The target is a helix-hairpin-helix DNA-binding motif class 1 domain-containing protein from unclassified Candidatus Omnitrophota.

Target sequence: MRKIHIAGWLAIAMMVTNFLLYPADLGQAQTLGRTDVAVSSPVNVNKASMEELQTVRGIGPALAQRIVEYREANGKFESLDNLVSIRGISSAKLEKIKNQVTL

Starting minibinder sequence: DRYRRRIIMYRRYIARLVRAAERGELDEDQLENLAFMLEDIGEMSEEDRRALYALAEEIERALRYIRRFVKSRKIRRGVERNLRLVRRVKRELR

Modelled complex:
């Protein structure tokens, strides 16, 4: 039995526990992504943090980072269609996320 | 500091994927997002190649573990694609 594997899984378990400490504002934010389905609680692509962007189905850590970096470098998104300027957001990907996001 | 927060964020995502796989809930969107993460690791600053290489090794180990739980042919193909990608990223970081 390898000691390294056991330590690695404990670290992974601790990271998952930290995910549950993901409060939006007051630790009891119930408006973001909970009211109906993720579809009815849109995330503002111009204001959202990287953590909030990751609540969008289809947006992981890399795309969330790219979105934030893009708006910092190029200014606010003026249209959701401008998201296709971000590498990894194809037209197909945009259609998946479009109903979960807003300006 | 920003660099370290990004690595921590990536590790949290890996842990999430491991849990999803153990529950039979791993999906194609999660694997696609992992691939984007691996692309970014390969393109990040070379200021700390050792840390990036260690992260890539963690991802590879997680993918080999995840592979044991995957029953869907479609999801398995996504895991295998990410295994090939992480190995390429590791070679580029050496």
């Amino acid at each position: 039995m390898r000691k390294i594997h056991i330590a690695g899984w404990l670290a992974i378990a601790m990271m998952v526990t930290n995910f549950l400490l993901y409060p939006a504002d007051l630790g009891q934010a119930q408006t973001l992504g909970r009211t109906d389905v993720a579809v009815s609680s849109p995330v503002n692509v111009n204001k959202a943090s990287m953590e909030e962007l990751q609540t969008v189905r289809g947006i992981g850590p890399a795309l969330a980072q790219r979105i934030v970096e893009y708006r910092e470098a190029n200014g606010k998104f003026e249209s959701l269609d401008n998201l296709v300027s971000i590498r990894g957001i194809s037209s197909a990907k945009l259609e998946k996320i479009k109903n979960q996001v807003t300006l | 500091d920003r660099y370290r927060r990004r690595i921590i964020m990536y590790r949290r995502y890996i842990a999430r994927l491991v849990r999803a796989a153990e529950r039979g809930e791993l999906d194609e969107d999660q694997l696609e997002n992992l691939a984007f993460m691996l692309e970014d690791i390969g393109e990040m600053s070379e200021e700390d190649r050792r840390a990036l290489y260690a992260l890539a090794e963690e991802i590879e180990r997680a993918l080999r573990y995840i592979r044991r739980f995957v029953k869907s042919r479609k999801i398995r193909r996504g895991v295998e694609r990410n295994l090939r990608l992480v190995r390429r990223v590791k070679r580029e970081l050496r």

All structures and binding effects here are computed rather than measured, and may be mistaken.

## Variant 1: L34V

The starting binder is the first template. L34V shortens a side chain in its helix 2 that has no lasting contact with the target. The replacement is predicted to be advantageous and is carried forward. Val34 also stays off the target, but the binder shifts and its Met37 settles against target Pro61, so the benefit may be indirect.

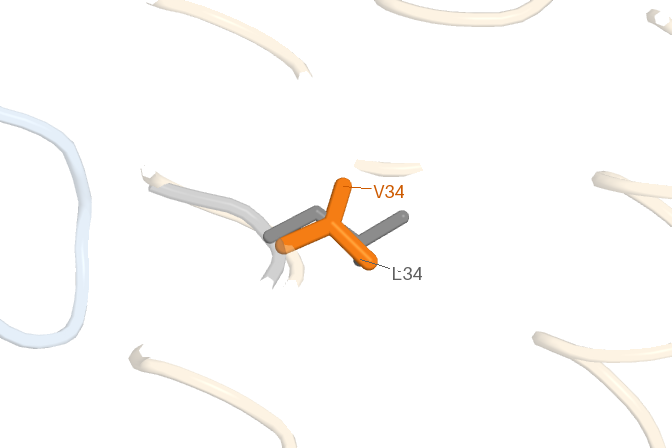
Close-up of L34V, with the old side chain gray and the new one orange; target residues, blue in other close-ups, are too distant to appear. Here and below, any dashes link polar atoms that lie close in one sampled model; the discussion ignores those that don't recur across predictions.

## Variant 2: E43A

E43A removes a helix 2 carboxylate that forms a salt bridge with target Arg87. The prediction is that this is tolerated, with no real gain, so the template stands. The binder moves and Ala43 makes no steady contact. The bridge is probably dispensable because binder Glu39 and Asp40 can pair with the same arginine.

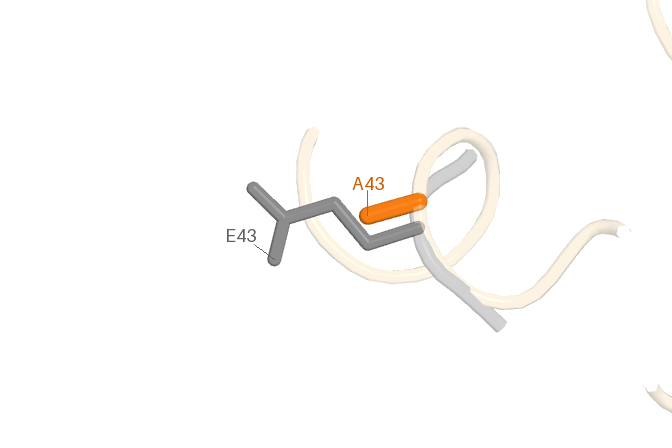
Close-up of E43A, with no target residue near enough to be drawn.

## Variant 3: N33E/R81Y

Binder Asn33, in helix 2, rests on target Gly60 and hydrogen-bonds to its backbone, while Arg81, in helix 4, lies against target Phe19. Predicted to be advantageous, the pair enters the template.

Glu33 hydrogen-bonds to the backbone of target Gly60, Ala62 and Leu63 and packs against Gly60, Pro61 and Ala62. A target helix begins here, and a carboxylate suits the free backbone NH groups of a first turn. Tyr81 makes no steady contact. In the shifted pose, binder Arg2 pairs with target Glu72, and binder Met37 leaves Pro61. Glu33 is the likelier source of the gain, though neither replacement is tested alone.

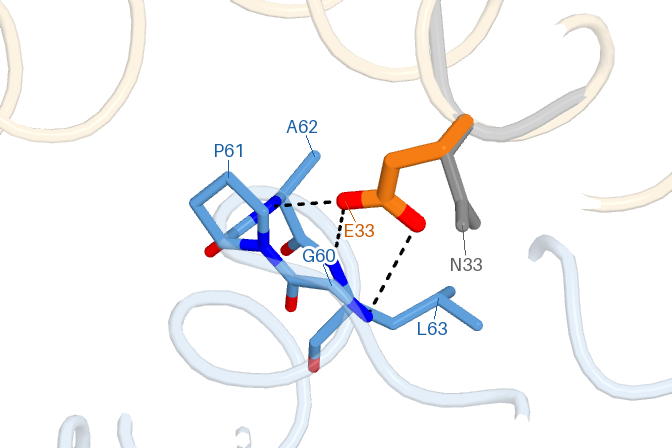
Close-up of N33E with target Gly60, Pro61, Ala62 and Leu63.

## Variant 4: L52G/R61G

Binder Leu52 and Arg61 lie in helix 3, and neither holds on to the target. Their replacement is predicted to be tolerated, leaving the template unchanged. The pose shifts, and the glycines make no contacts either. Glycine tends to weaken helices, but any such cost is not apparent here.

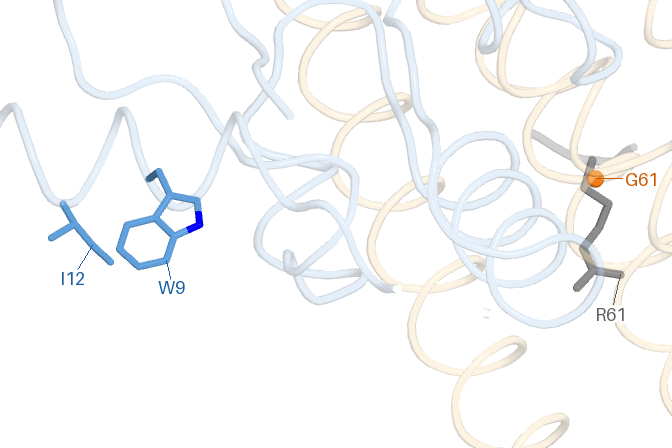
Close-up of R61G with target Trp9 and Ile12.

## Variant 5: Y10L

Y10L replaces a helix 1 aromatic ring that lies against target Pro61 and Ala62. This single change is predicted to be severely damaging and is discarded. No reliable binding arrangement emerges. Aromatic faces stack well on proline, and leucine probably cannot supply the same broad, flat surface despite being hydrophobic.

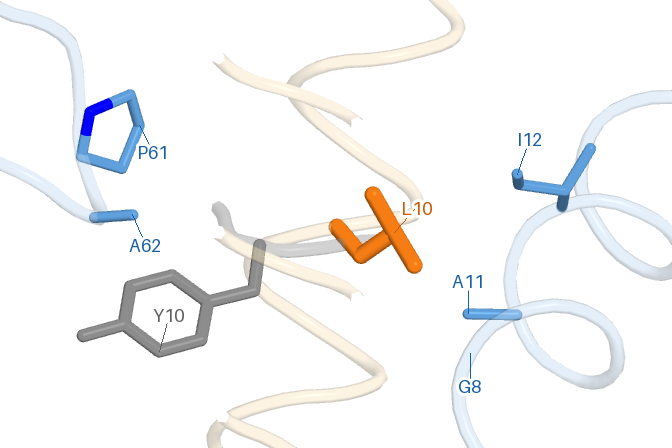
Close-up of Y10L with target Gly8, Ala11, Ile12, Pro61 and Ala62.

## Variant 6: R2Y/Y10K

Binder Arg2, in the N-terminal loop, pairs with target Glu72, and Tyr10 covers target Pro61 and Ala62. The variant is predicted to be highly damaging, and the template is retained. The binder cannot be placed with confidence. Given Y10L, losing the ring at position 10 could be explanation enough, although R2Y may contribute.

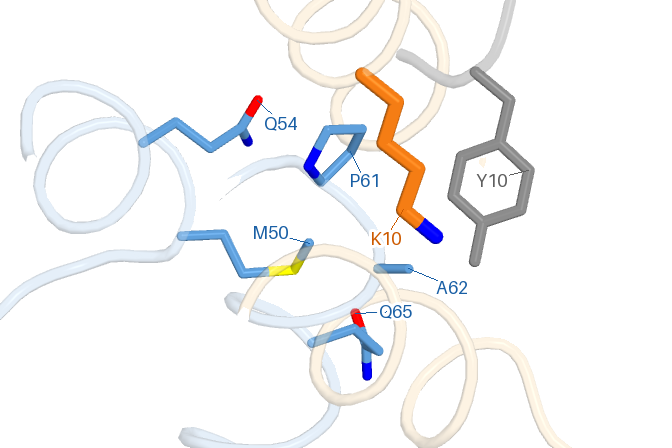
Close-up of Y10K with target Met50, Gln54, Pro61, Ala62 and Gln65.

## Variant 7: R5N/Y65A

Binder Arg5, in helix 1, has no persistent target contact. Tyr65, in helix 3, touches target Trp9 in the starting design but no longer does so steadily. These replacements are predicted to be tolerated and are not adopted. Neither new residue engages the target. The binder shifts and its Arg2 loses target Glu72, suggesting that this salt bridge matters little.

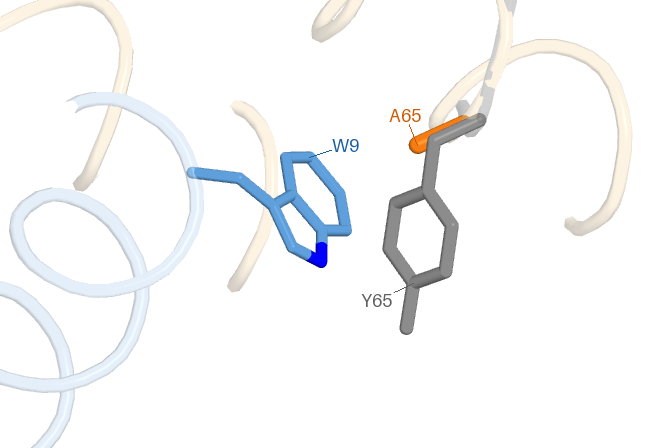
Close-up of Y65A with target Trp9.

## Variant 8: R16A

R16A trims a helix 1 arginine that has no regular partner on the target. It is predicted to be tolerated, and the template stays as it is. The pose adjusts, and Ala16 likewise makes no contact, consistent with a position outside the working interface.

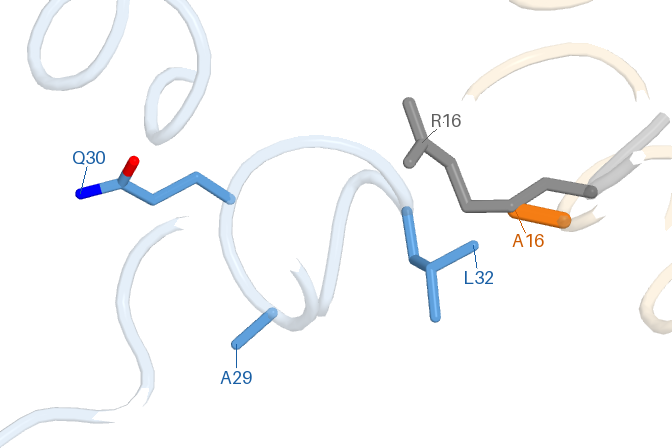
Close-up of R16A with target Ala29, Gln30 and Leu32.

## Variant 9: R5K/Y10V

Both replacements fall in binder helix 1, where Arg5 is free of the target and Tyr10 meets target Pro61 and Ala62. A strongly damaging effect is predicted, so neither is kept. Lys5 and Val10 make no steady contacts, and the return of binder Met37 to Pro61 in the shifted pose does not compensate. Since position 5 accepts asparagine, the missing ring is again the probable cause.

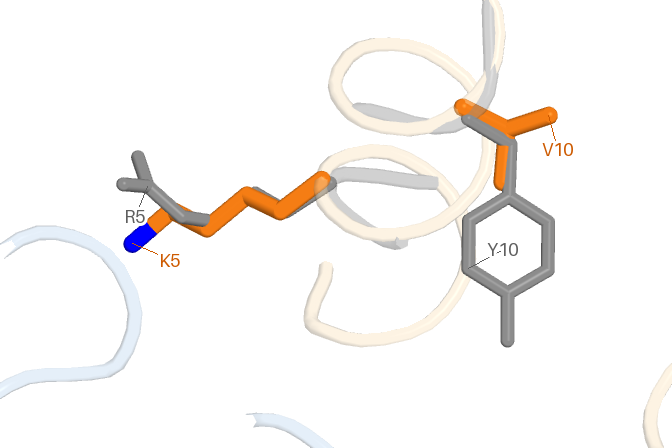
Close-up of R5K/Y10V, with no target residue within drawing range.

## Variant 10: I8W/E39Y

Binder Ile8, in helix 1, has no stable target contact, whereas Glu39, in helix 2, forms salt bridges with target Arg66 and Arg87. Together the replacements are predicted to be very damaging and are dropped. No dependable complex is obtained. Tyrosine lacks the charge that complements these arginines, a plausible cause, though the bulk of Trp8 could also interfere.

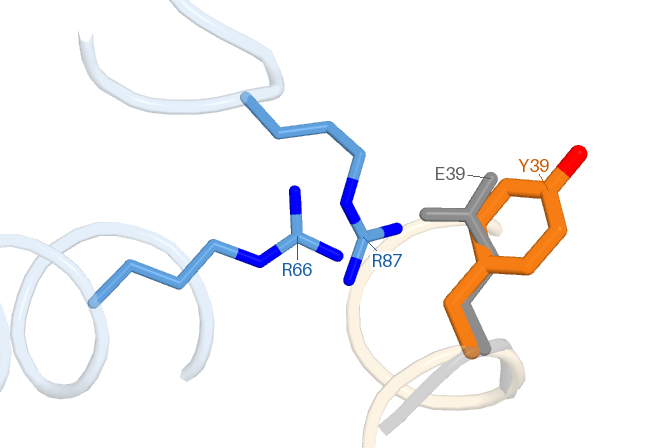
Close-up of E39Y with target Arg66 and Arg87.

## Variant 11: Y13N/R16A

In binder helix 1, Tyr13 leans on target Pro61 and Arg16 has no steady partner. This combination is predicted to be severely damaging, and the template remains. The binder's placement becomes uncertain. Because R16A alone is tolerated, Y13N is implicated: a small polar amide probably cannot cover the proline as a ring does.

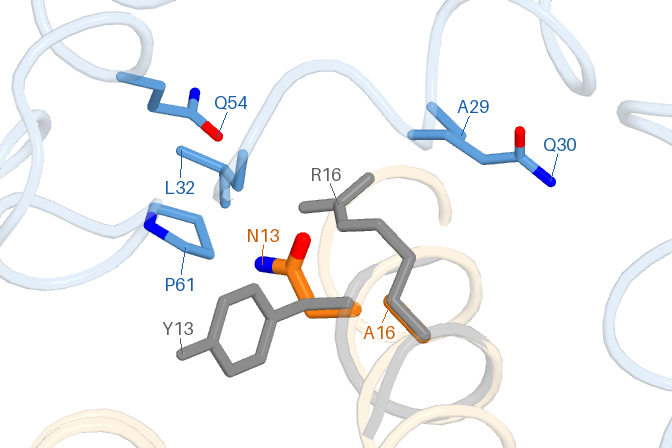
Close-up of Y13N/R16A with target Ala29, Gln30, Leu32, Gln54 and Pro61.

## Variant 12: D1S/E32D

Binder Asp1, at the N-terminus, makes no lasting contact, and Glu32, in helix 2, forms a salt bridge with target Lys93. The variant is predicted to be advantageous and becomes the template.

Neither Ser1 nor the shorter Asp32 holds a target residue. The pose shifts, binder Met37 regains target Pro61, and binder Arg2 releases target Glu72. Binder Asp29 pairs with Lys93 as well as Lys96, which may make the lost bridge unnecessary. The contacts do not clearly explain the gain, and neither replacement can be credited alone.

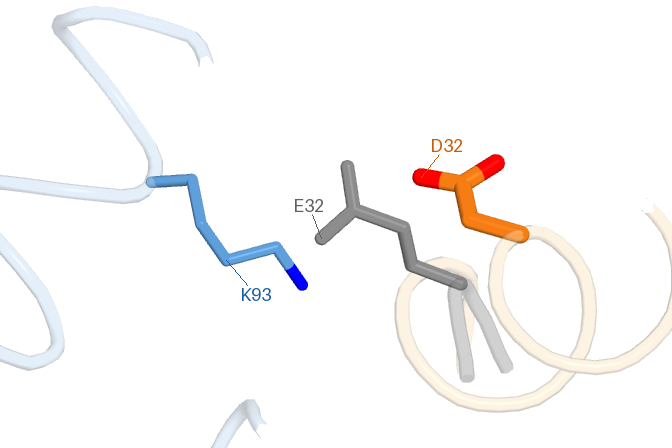
Close-up of E32D with target Lys93.

## Variant 13: D29F/E33Q

Both positions are in binder helix 2. Asp29 pairs with target Lys93 and Lys96, and Glu33 grips the target backbone at Gly60, Ala62 and Leu63. The prediction is a heavily damaging effect, and the variant is set aside. No trustworthy pose is found. Phenylalanine cannot form salt bridges, and neutral glutamine should cap the target helix less well than glutamate; either loss could be responsible.

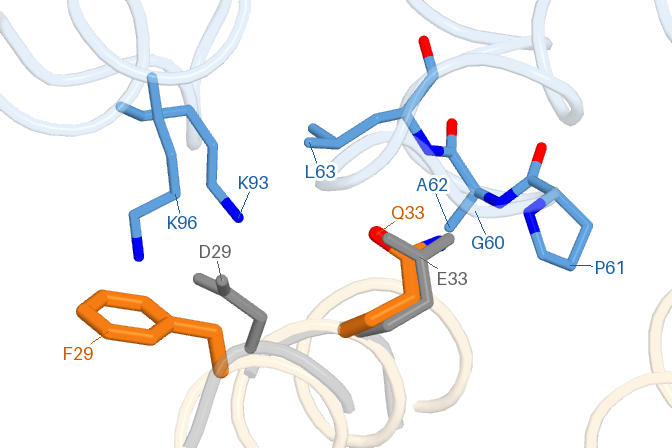
Close-up of D29F/E33Q with target Gly60, Pro61, Ala62, Leu63, Lys93 and Lys96.

## Variant 14: R6Q/S45P

Binder Arg6, in helix 1, lies along target Gln65 and pairs with Glu69, while Ser45 sits in a loop without steady contacts. The changes are predicted to be tolerated but are not carried forward. Gln6 keeps the packing on Gln65 without the salt bridge, Pro45 stays off the target, and binder Met37 loses target Pro61. The charge at position 6 thus appears optional.

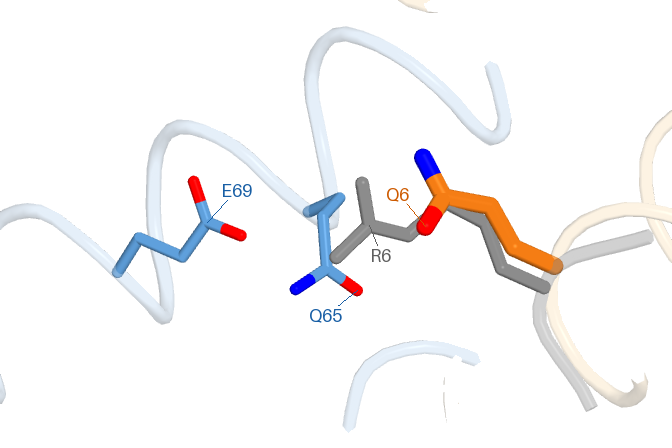
Close-up of R6Q with target Gln65 and Glu69.

## Variant 15: R6Y/E39K

Binder Arg6 contacts target Gln65 and Glu69, and binder Glu39 bridges to target Arg66 and Arg87. Replacing both is predicted to be strongly damaging, so the template is kept. The complex cannot be modelled reliably. Lys39 would bring positive charge to the arginines, and both variants lacking Glu39 fare poorly. That points to position 39, although a bulky Tyr6 may add to the harm.

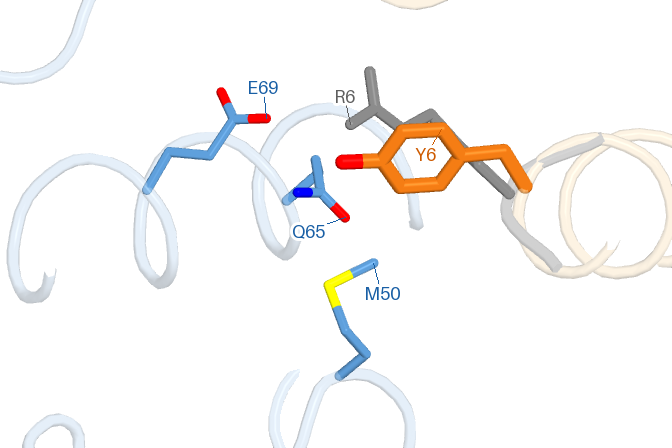
Close-up of R6Y with target Met50, Gln65 and Glu69.

## Variant 16: Y13L/D29M

Binder Tyr13 rests on target Pro61, and binder Asp29 pairs with target Lys93 and Lys96. This variant is predicted to be highly damaging and is not retained. The binder adopts a different pose, with Leu13 off the target and Met29 against target Ala62, Leu63 and Arg66. Loss of the ring, the charge or both probably undoes the original arrangement.

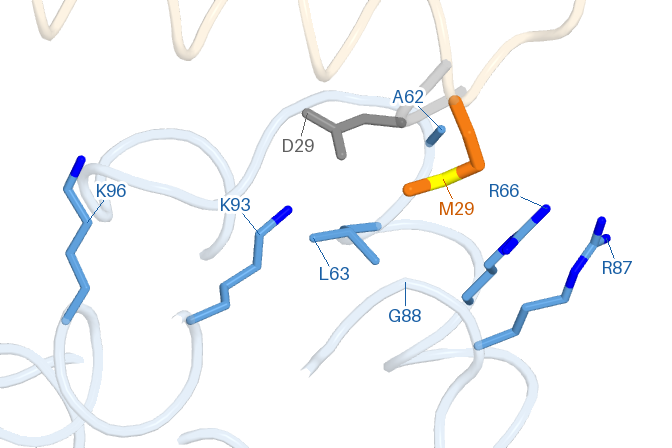
Close-up of D29M with target Ala62, Leu63, Arg66, Arg87, Gly88, Lys93 and Lys96.

## Final design and target preferences

The best design is variant 12, which carries D1S/E32D/N33E/L34V/R81Y. It is predicted to be far better than the starting binder, with a confidently modelled interface.

Final sequence: SRYRRRIIMYRRYIARLVRAAERGELDEDQLDEVAFMLEDIGEMSEEDRRALYALAEEIERALRYIRRFVKSRKIRRGVEYNLRLVRRVKRELR

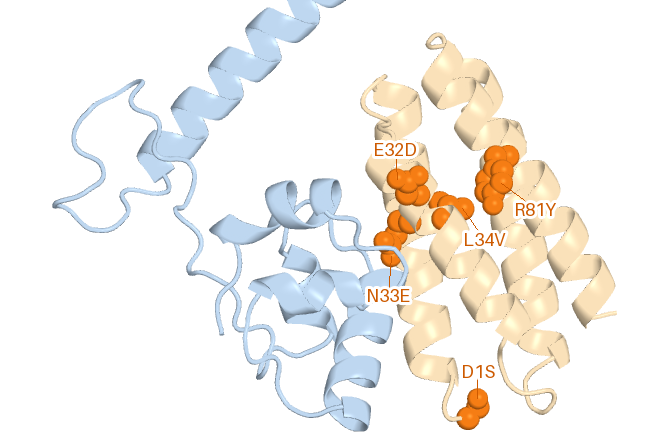
The whole final complex, with the target pale blue, the binder pale orange and side chains that differ from the start as orange spheres.

The predictions favor aromatic rings at binder positions 10 and 13 against target Pro61, with the most direct evidence for Tyr10. They also favor glutamate at position 33, where it meets the target backbone from Gly60 to Leu63, and acidic side chains at 39, facing target Arg66 and Arg87, and at 29, facing target Lys93 and Lys96. Support for these acids comes only from paired replacements.

Binder Phe36 packs on target Leu63, Arg66 and Gly88, Asp40 pairs with both arginines, and Met9 and Met37 touch target Met50 and Pro61 respectively, but none of these is varied. The salt bridges from binder positions 2, 6, 32 and 43 appear expendable. The changes to avoid, according to the predictions, are trading the tyrosines at Pro61 for non-aromatic side chains and neutralizing or reversing the charges at binder positions 29, 33 and 39.